# Minibinder mutations against an Actinomycetes DinB-like protein

The target was a DinB-like domain-containing protein from Actinomycetes.

Target sequence: MEPVTPDTKDWTWVLDRPCPECGFVAADVPARDLAGRLLANAASWARVLDGGPGVTRRPAPQVWSPTEYACHVRDVHRVFDERVRLMLEEDVPHFANWDQDETAVQQRYDLQDPVVVGRELTVAASAVAERYAAVPDDAWGRAGIRSNGSEFTVESLGRYHLHDVVHHLHDVSGAMRKDT

Starting binder sequence: MRSALFRLFELLRNSESESAQNIRAALREIFLSLFGDSLENAEEVVEAFGFSSEEEFREFLRWIRQ

A model of the two together, with the target as the first chain:
């Protein structure tokens, strides 16, 4: 299976203005809504994966299948769950960039079973949703730094996280769109 | 260790907040999409979602289906 063309993941500008591709508006997402919105997004992914045999087919060689996008979303939830945990437990932790394209190749997203992926995505989304739901009111401002220098609070990281999984729903419907 | 799904249930079971209702509704829609109206093999579901027991899973299901 041919690897998808790499994408740079510095989309932090989306925290300051609407995403022109998927319409996400970070300012419209209160911290208290993050858990519910992440799980509503996970419900949409469950419906995508219930979309029949075509869910494992790439629409073009350089464009992920719906199942490959769902693998990515599952792993986004896992990565961001760990980042939020660190920001709650440590003082201004540094965390690595995540190489999503290398992960997709190494873990063979192209071979994964959409039924299994749907269950795994639900588990991962539930874990990170529970983490956001449990954030103390005075902890939303706790900071973290990504290795590229981007600074986040728990709240802004959550908004950035939500955009990624919302944006990928948009990508699944579009054959010509770039990956996130 | 309890499932994150069961921890969400325990966290929210007595809450009337809009946030709690949105979470419950989303989980209901997830489980409808994954399983429809019928329960598959309960042992596989309990293991896959990390519930400690079938009883824990049934309590969770009752909560999301209200």

Every structure and outcome here was predicted by computation, and none was measured.

## The first helix and the Phe49 patch

The first candidate changed binder leucine 5 to serine and phenylalanine 35 to tyrosine, which was expected to hurt. In the first helix, Ser5 traded leucine's packing against target Ser126 for a hydrogen bond. In the second, Tyr35 only grazed target Arg119, where phenylalanine had rested. The new bond may not have repaid the lost packing, and the starting design remained the current lead.

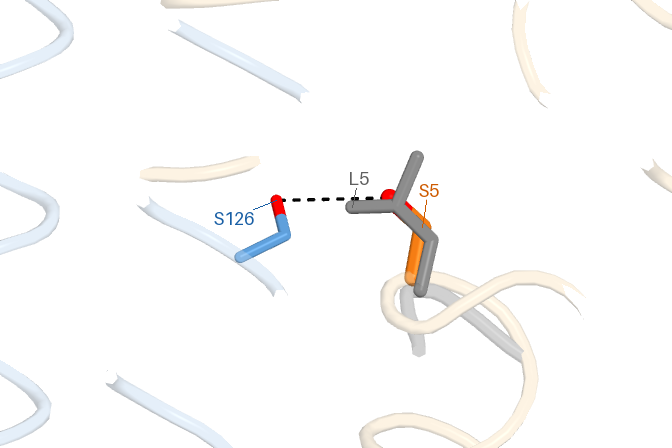
Leucine 5 to serine beside target Ser126, with the old side chain gray, the new one orange and target residues blue. Each close-up shows one of several predicted models, with close polar atoms joined by dashes; only those that persist from model to model count as bonds in the text.

Leucine 8 to valine with phenylalanine 49 to threonine was computed to be strongly unfavorable. Leu8 had lain against target Ser126 and Glu130, while Phe49, in the third helix, had covered target Arg119, Thr122 and Val123. The candidate could not be placed reliably, perhaps because two large hydrophobic side chains had shrunk at once.

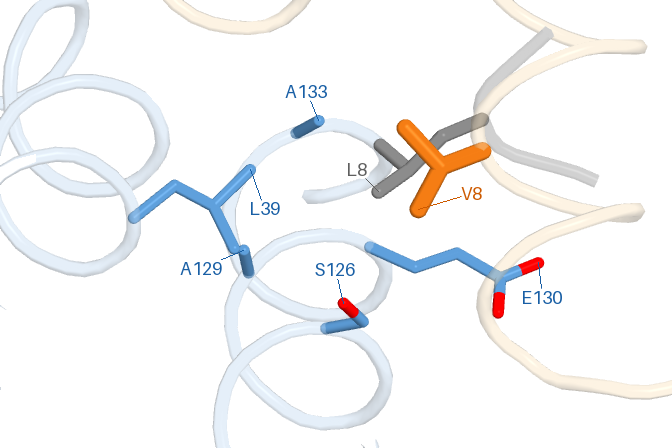
Leucine 8 to valine, with target Leu39, Ser126, Ala129, Glu130 and Ala133.

Alanine 4 to threonine and leucine 8 to glutamate were together expected to hurt badly. Ala4 had sat against target Ser126 and Ala127, but no dependable binding arrangement emerged for this candidate. A plausible problem was the negative charge of Glu8 replacing a hydrocarbon chain beside target Glu130.

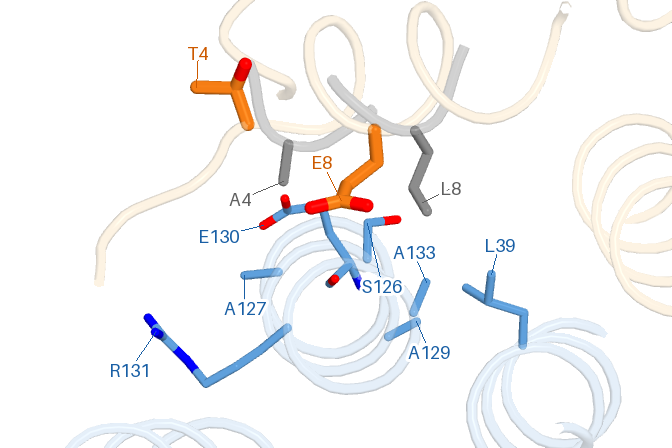
Leucine 8 to glutamate and alanine 4 to threonine, laid onto the earlier design's pose near target Ser126, Ala127 and Glu130.

Combining leucine 8 to asparagine with phenylalanine 49 to tyrosine was computed to be very unfavorable. Asn8 hydrogen-bonded to the backbone of target Ser126 and still touched Glu130. Tyr49 kept target Arg119 and Thr122 but lost Val123, and binder Leu34 left target Gly118. Both mutations added polar groups, which can be costly to shield from water even when a hydrogen bond forms.

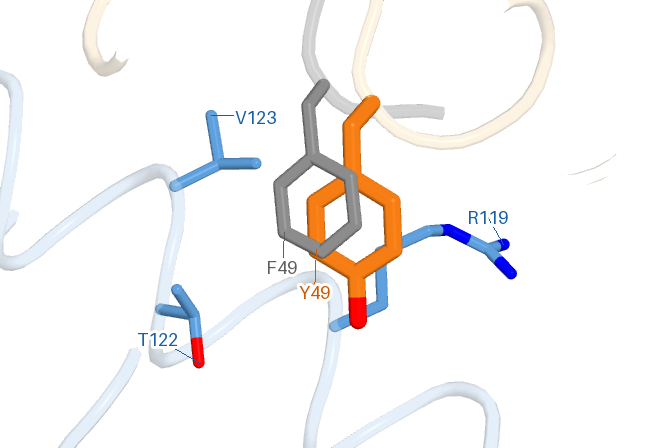
Phenylalanine 49 to tyrosine, with target Arg119, Thr122 and Val123.

For glutamate 29 to aspartate with phenylalanine 49 to glycine, the computed effect was sharply unfavorable. Position 29, in the second helix, only brushed target Ala43 and Arg47 with either acid. Gly49 gave up all the ring's contacts, the likelier cause, and binder Leu34 lost target Gly118. A new salt bridge from binder Glu44 to target Arg119 did not compensate.

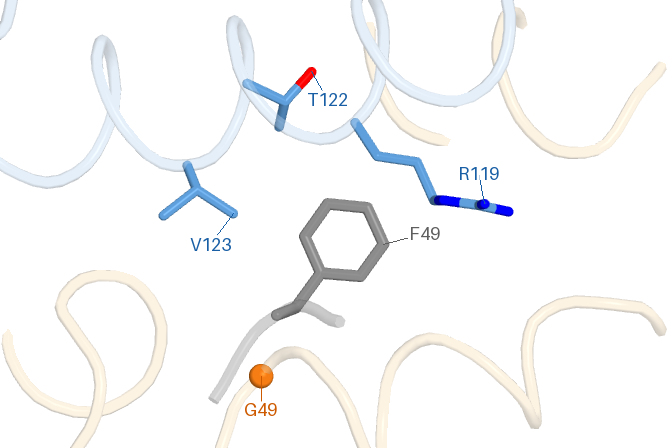
Phenylalanine 49 to glycine, with target Arg119, Thr122 and Val123.

Arginine 7 to glutamate, paired with phenylalanine 49 to leucine, was expected to hurt greatly. The first helix's salt bridge to target Glu130 became a close approach of like charges. Leu49 reached target Arg119 but neither Thr122 nor Val123, suggesting that a smaller hydrophobic group could not span the patch. Either mutation could have driven the result.

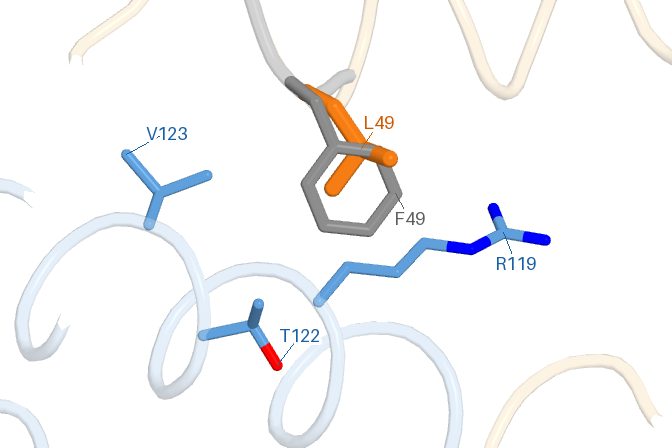
Phenylalanine 49 to leucine, with target Arg119, Thr122 and Val123.

## Contacts along the first and second helices

Changing arginine 7 to asparagine and glutamate 29 to tryptophan was computed to be unfavorable. Asn7 stayed against target Glu130 but, being neutral, formed no salt bridge. Trp29 gained little from its bulk, merely skimming target Ala43 and Arg47. Binder Glu44 paired with target Arg119, but that may not have offset the missing positive charge at position 7.

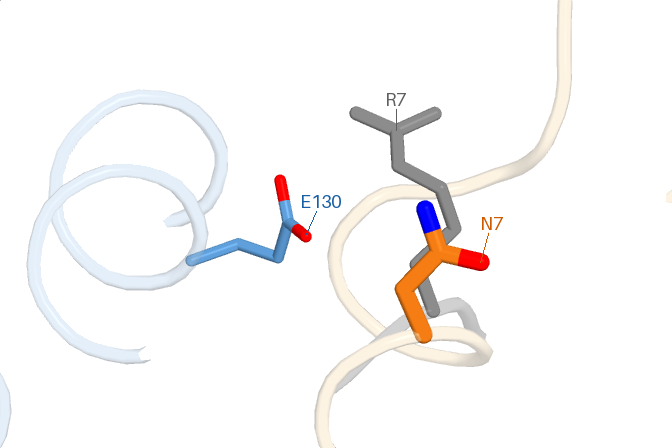
Arginine 7 to asparagine, with target Glu130.

Alanine 4 to leucine with leucine 11 to isoleucine was expected to hurt severely. The original residues had met target Ser126, Ala127 and Ala133 along the first helix. With the candidate's position on the target uncertain, no new contacts could explain the result, though both mutations altered side-chain shape on a close-fitting face.

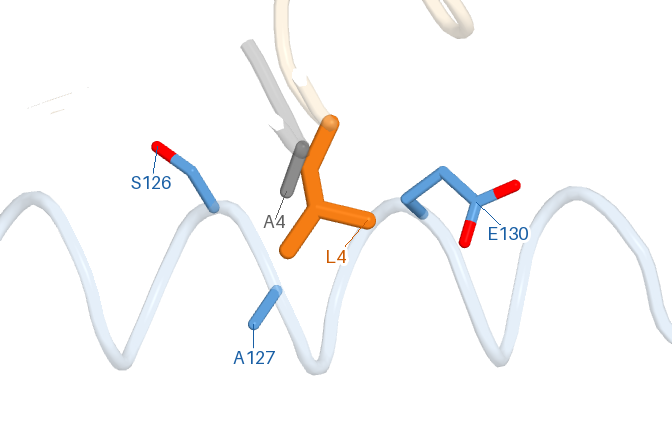
Alanine 4 to leucine, with target Ser126, Ala127 and Glu130.

Serine 33 to isoleucine and alanine 48 to arginine came out as roughly neutral in the computation. In the second helix, Ile33 extended serine's contact with target Ala46 to Arg47 and Asp50. In the third, Ala48 had grazed target Val123, whereas Arg48 lay against target Arg119, bringing positive charges together. Binder Leu11 gained target Ala134, binder Glu29 gained target Ala43, and binder Leu34 lost target Gly118. Repulsion may have canceled the added packing, and neither mutation was kept.

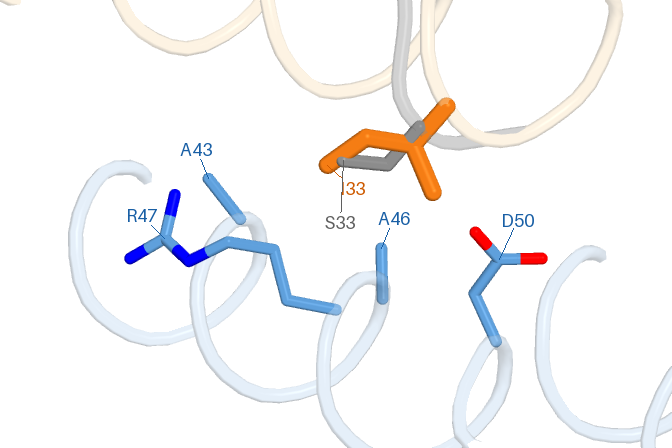
Serine 33 to isoleucine, with target Ala43, Ala46, Arg47 and Asp50.

Isoleucine 23 to leucine alongside serine 33 to phenylalanine was computed to be heavily unfavorable. Leu23, in the second helix, added target Gly36 to its contacts with Ala35 and Leu39. Phe33 touched target Ala46 and Asp50 but, unlike isoleucine, missed Arg47. Binder Leu11 gained target Ala134, while binder Phe49 lost target Arg119. These shifts did not readily explain so large a decline.

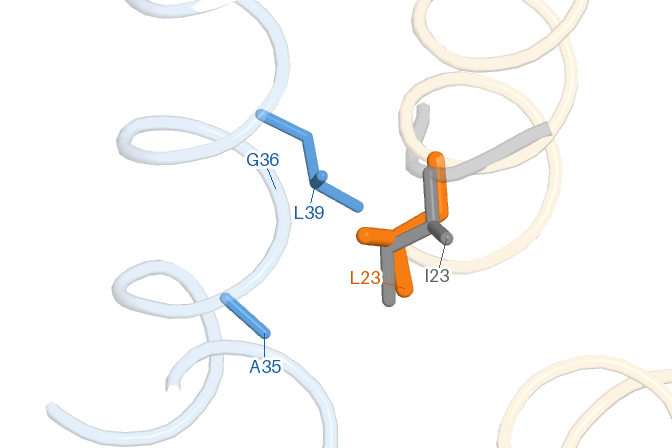
Isoleucine 23 to leucine, with target Ala35, Gly36 and Leu39.

Arginine 7 to lysine with glutamate 29 to methionine was expected to make little difference. Lys7 still touched target Glu130, though without a salt bridge, and Met29 only brushed target Ala43. Taken with the glutamate and asparagine candidates, this suggested that positive charge at position 7 mattered more than the bridge itself. The starting design was still the current lead.

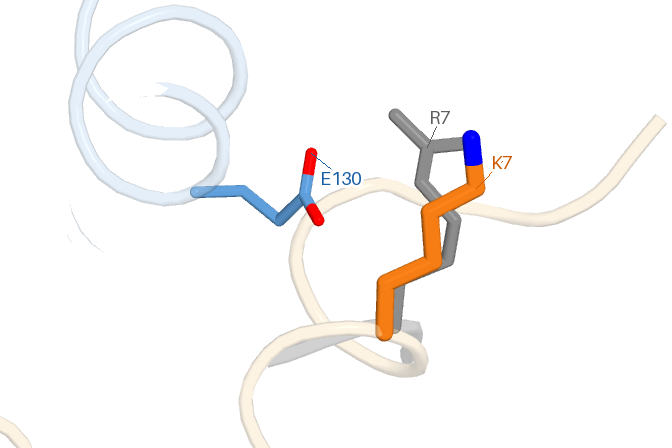
Arginine 7 to lysine, with target Glu130.

Serine 33 to isoleucine, now with glutamate 54 to leucine, was expected to help. Ile33 again reached beyond target Ala46 to Arg47 and Asp50, while position 54, in the fourth helix, had no lasting target contact before or after. Binder Glu29 met target Ala43, and binder Glu44 bridged to target Arg119, although binder Leu34 lost target Gly118 and binder Phe49 lost target Arg119. Broader packing by Ile33, without Arg48's repulsion, was a plausible explanation, but an indirect effect of Leu54 could not be excluded. Both mutations went into the current lead.

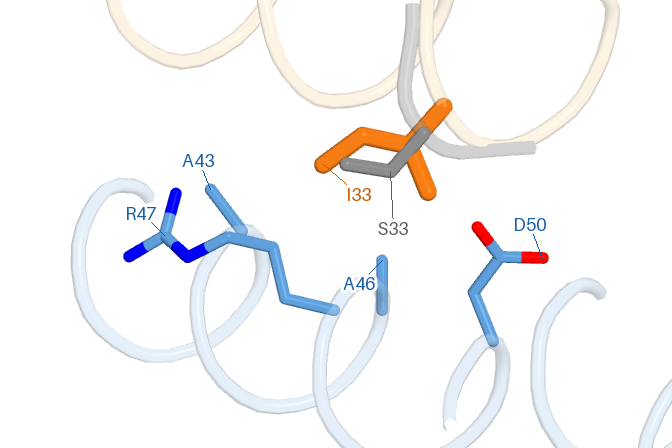
Serine 33 to isoleucine, with target Ala43, Ala46, Arg47 and Asp50.

On that background, alanine 4 to leucine with leucine 27 to tryptophan was computed to be strongly unfavorable. Leu4 kept target Ala127 and reached Glu130, while binder Arg7 stopped packing against that glutamate. Trp27, in the second helix, touched target Leu39 just as leucine had. Leu4 may have crowded Arg7, or the large ring may have fitted poorly.

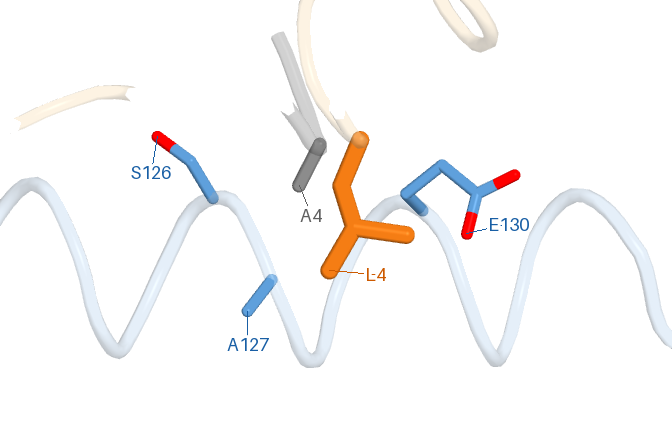
Alanine 4 to leucine, with target Ser126, Ala127 and Glu130.

Leucine 8 to glutamate together with isoleucine 33 to threonine was expected to hurt substantially. In the current lead, Leu8 touched target Glu130, and Ile33 covered target Ala46, Arg47 and Asp50. As with the earlier Glu8 candidate, no trustworthy placement was found. Since the starting design had tolerated a small polar residue at 33, the acid at 8 seemed the likelier cause.

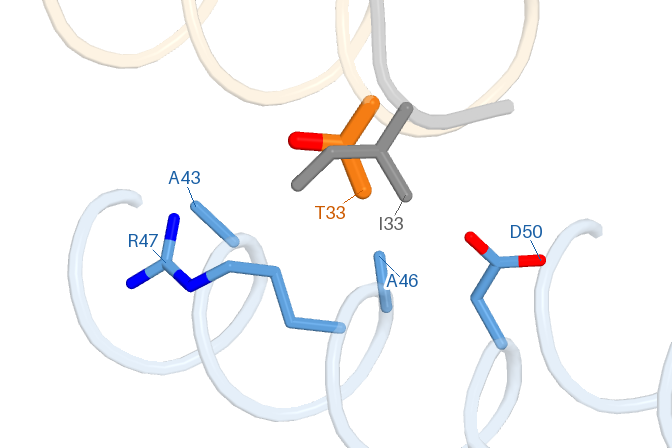
Isoleucine 33 to threonine, with target Ala43, Ala46, Arg47 and Asp50.

## The amino terminus and the interface's surroundings

Methionine 1 to glutamine with alanine 4 to proline was computed to be favorable. Neither residue at position 1 engaged the target, but Pro4 touched target Val123, Ser126 and Ala127, where the current lead's alanine had met only Ala127. Binder Leu8 gained target Ser126 and Ala129, and binder Leu11 gained target Ala134. Meanwhile, binder Ile30 lost target Leu39, and binder Leu34 lost target Thr122. Proline is often tolerated in a helix's first turn, and its compact ring may have seated this helix better than threonine or leucine, though its effect was not isolated. Both mutations joined the current lead.

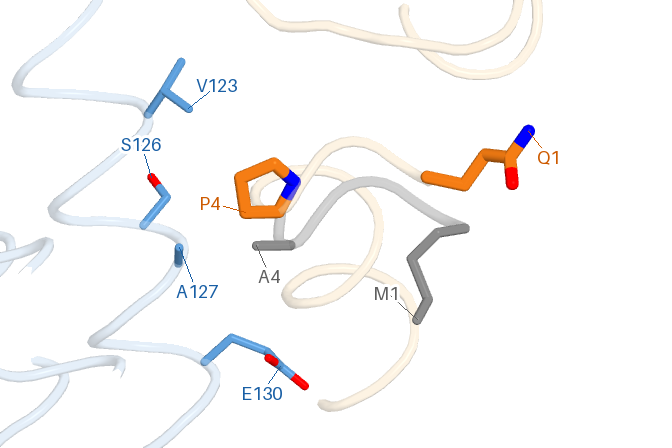
Alanine 4 to proline and methionine 1 to glutamine, with target Val123, Ser126, Ala127 and Glu130.

Arginine 2 to glutamate and arginine 62 to serine were expected to change little. These positions, in the amino-terminal loop and fourth helix, made no sustained target contact in either form, which probably explained why removing their positive charges was tolerated. Neither mutation was retained.

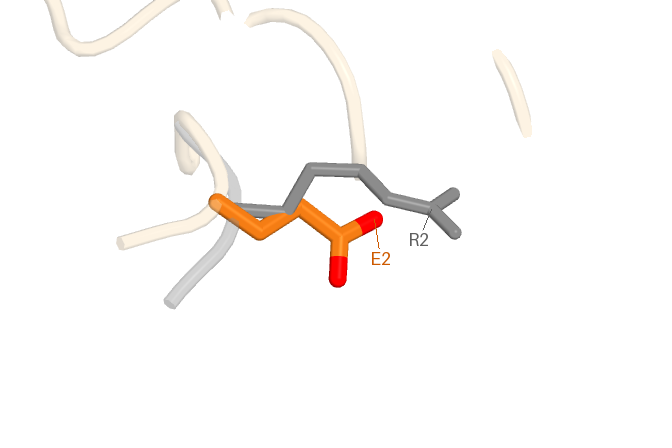
Arginine 2 to glutamate, with no target residue close enough to draw.

The computed effect of glutamate 16 to threonine with serine 52 to glutamate was about neutral. Both loop positions stayed clear of the target, so moving a negative charge between them apparently left the interface undisturbed. The current lead stood.

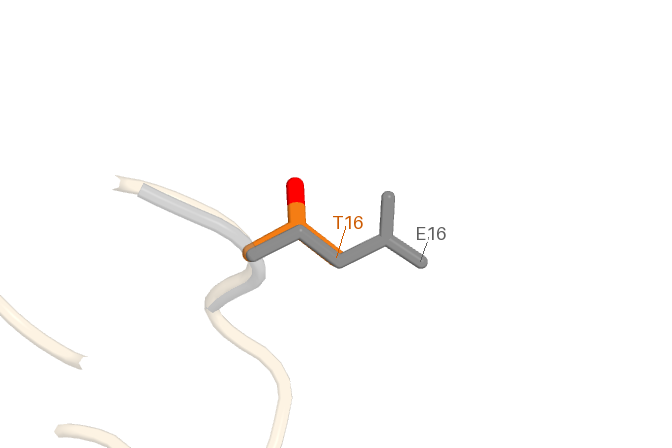
Glutamate 16 to threonine, with no target residue close enough to draw.

Phenylalanine 9 to tyrosine with serine 15 to aspartate was expected neither to help nor to hurt appreciably. Position 9 was in the first helix but, unlike neighboring Leu8, did not engage the target, and neither did loop position 15. Added polarity seemed tolerable there, and the mutations were not carried forward.

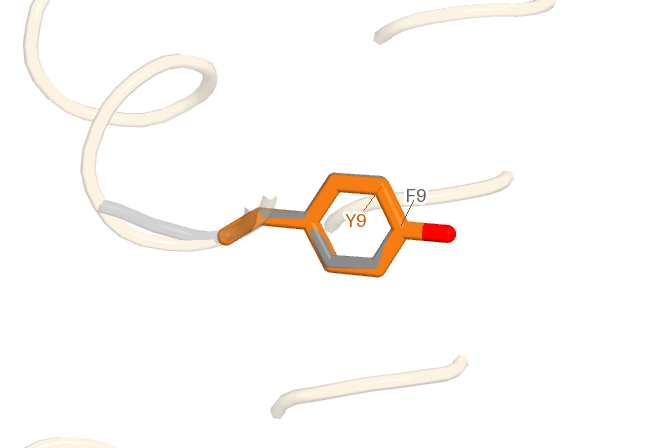
Phenylalanine 9 to tyrosine, with no target residue close enough to draw.

## What the target wants from a binder

The best design overall carried methionine 1 to glutamine, alanine 4 to proline, serine 33 to isoleucine and glutamate 54 to leucine. It was computed to be more favorable than the starting design, with a confidently predicted interface.

Final binder sequence: QRSPLFRLFELLRNSESESAQNIRAALREIFLILFGDSLENAEEVVEAFGFSSLEEFREFLRWIRQ

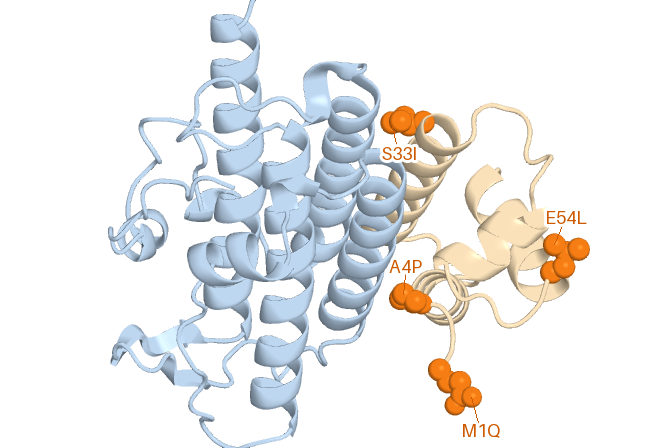
The whole final complex, with the target pale blue, the binder pale orange and side chains that differ from the start as orange spheres.

The predictions favored closely fitted hydrophobic side chains across the target's alanine-rich helices, although paired mutations made each individual preference an inference. On the binder's first helix, that meant compact Pro4 against target Val123, Ser126 and Ala127, with Leu5, Leu8 and Leu11 following the target surface from Ser126 to Ala134. Binder position 7 appeared to need a positive residue facing target Glu130.

On the binder's second helix, Ile23, Ala26 and Leu27 gathered around target Leu39. Binder Ile30 covered target Ala42, Ala43 and Thr122, and isoleucine was the favored residue at 33, against target Ala46, Arg47 and Asp50. On the third helix, the predictions favored phenylalanine at 49, spanning target Arg119, Thr122 and Val123. Polar contacts completed the modelled interface: binder Ser19 hydrogen-bonded to the backbone of target Arg32, and binder Glu29 and Glu44 formed salt bridges with target Arg47 and Arg119, respectively.

The predictions argued most consistently against replacing binder Leu8 or Phe49, since every such candidate was computed to be far less favorable. They also discouraged leucine at 4 and, more tentatively, large rings at 27 or 33, acids near target Glu130, positive charge beside target Arg119, and trading hydrophobic packing for a hydrogen bond.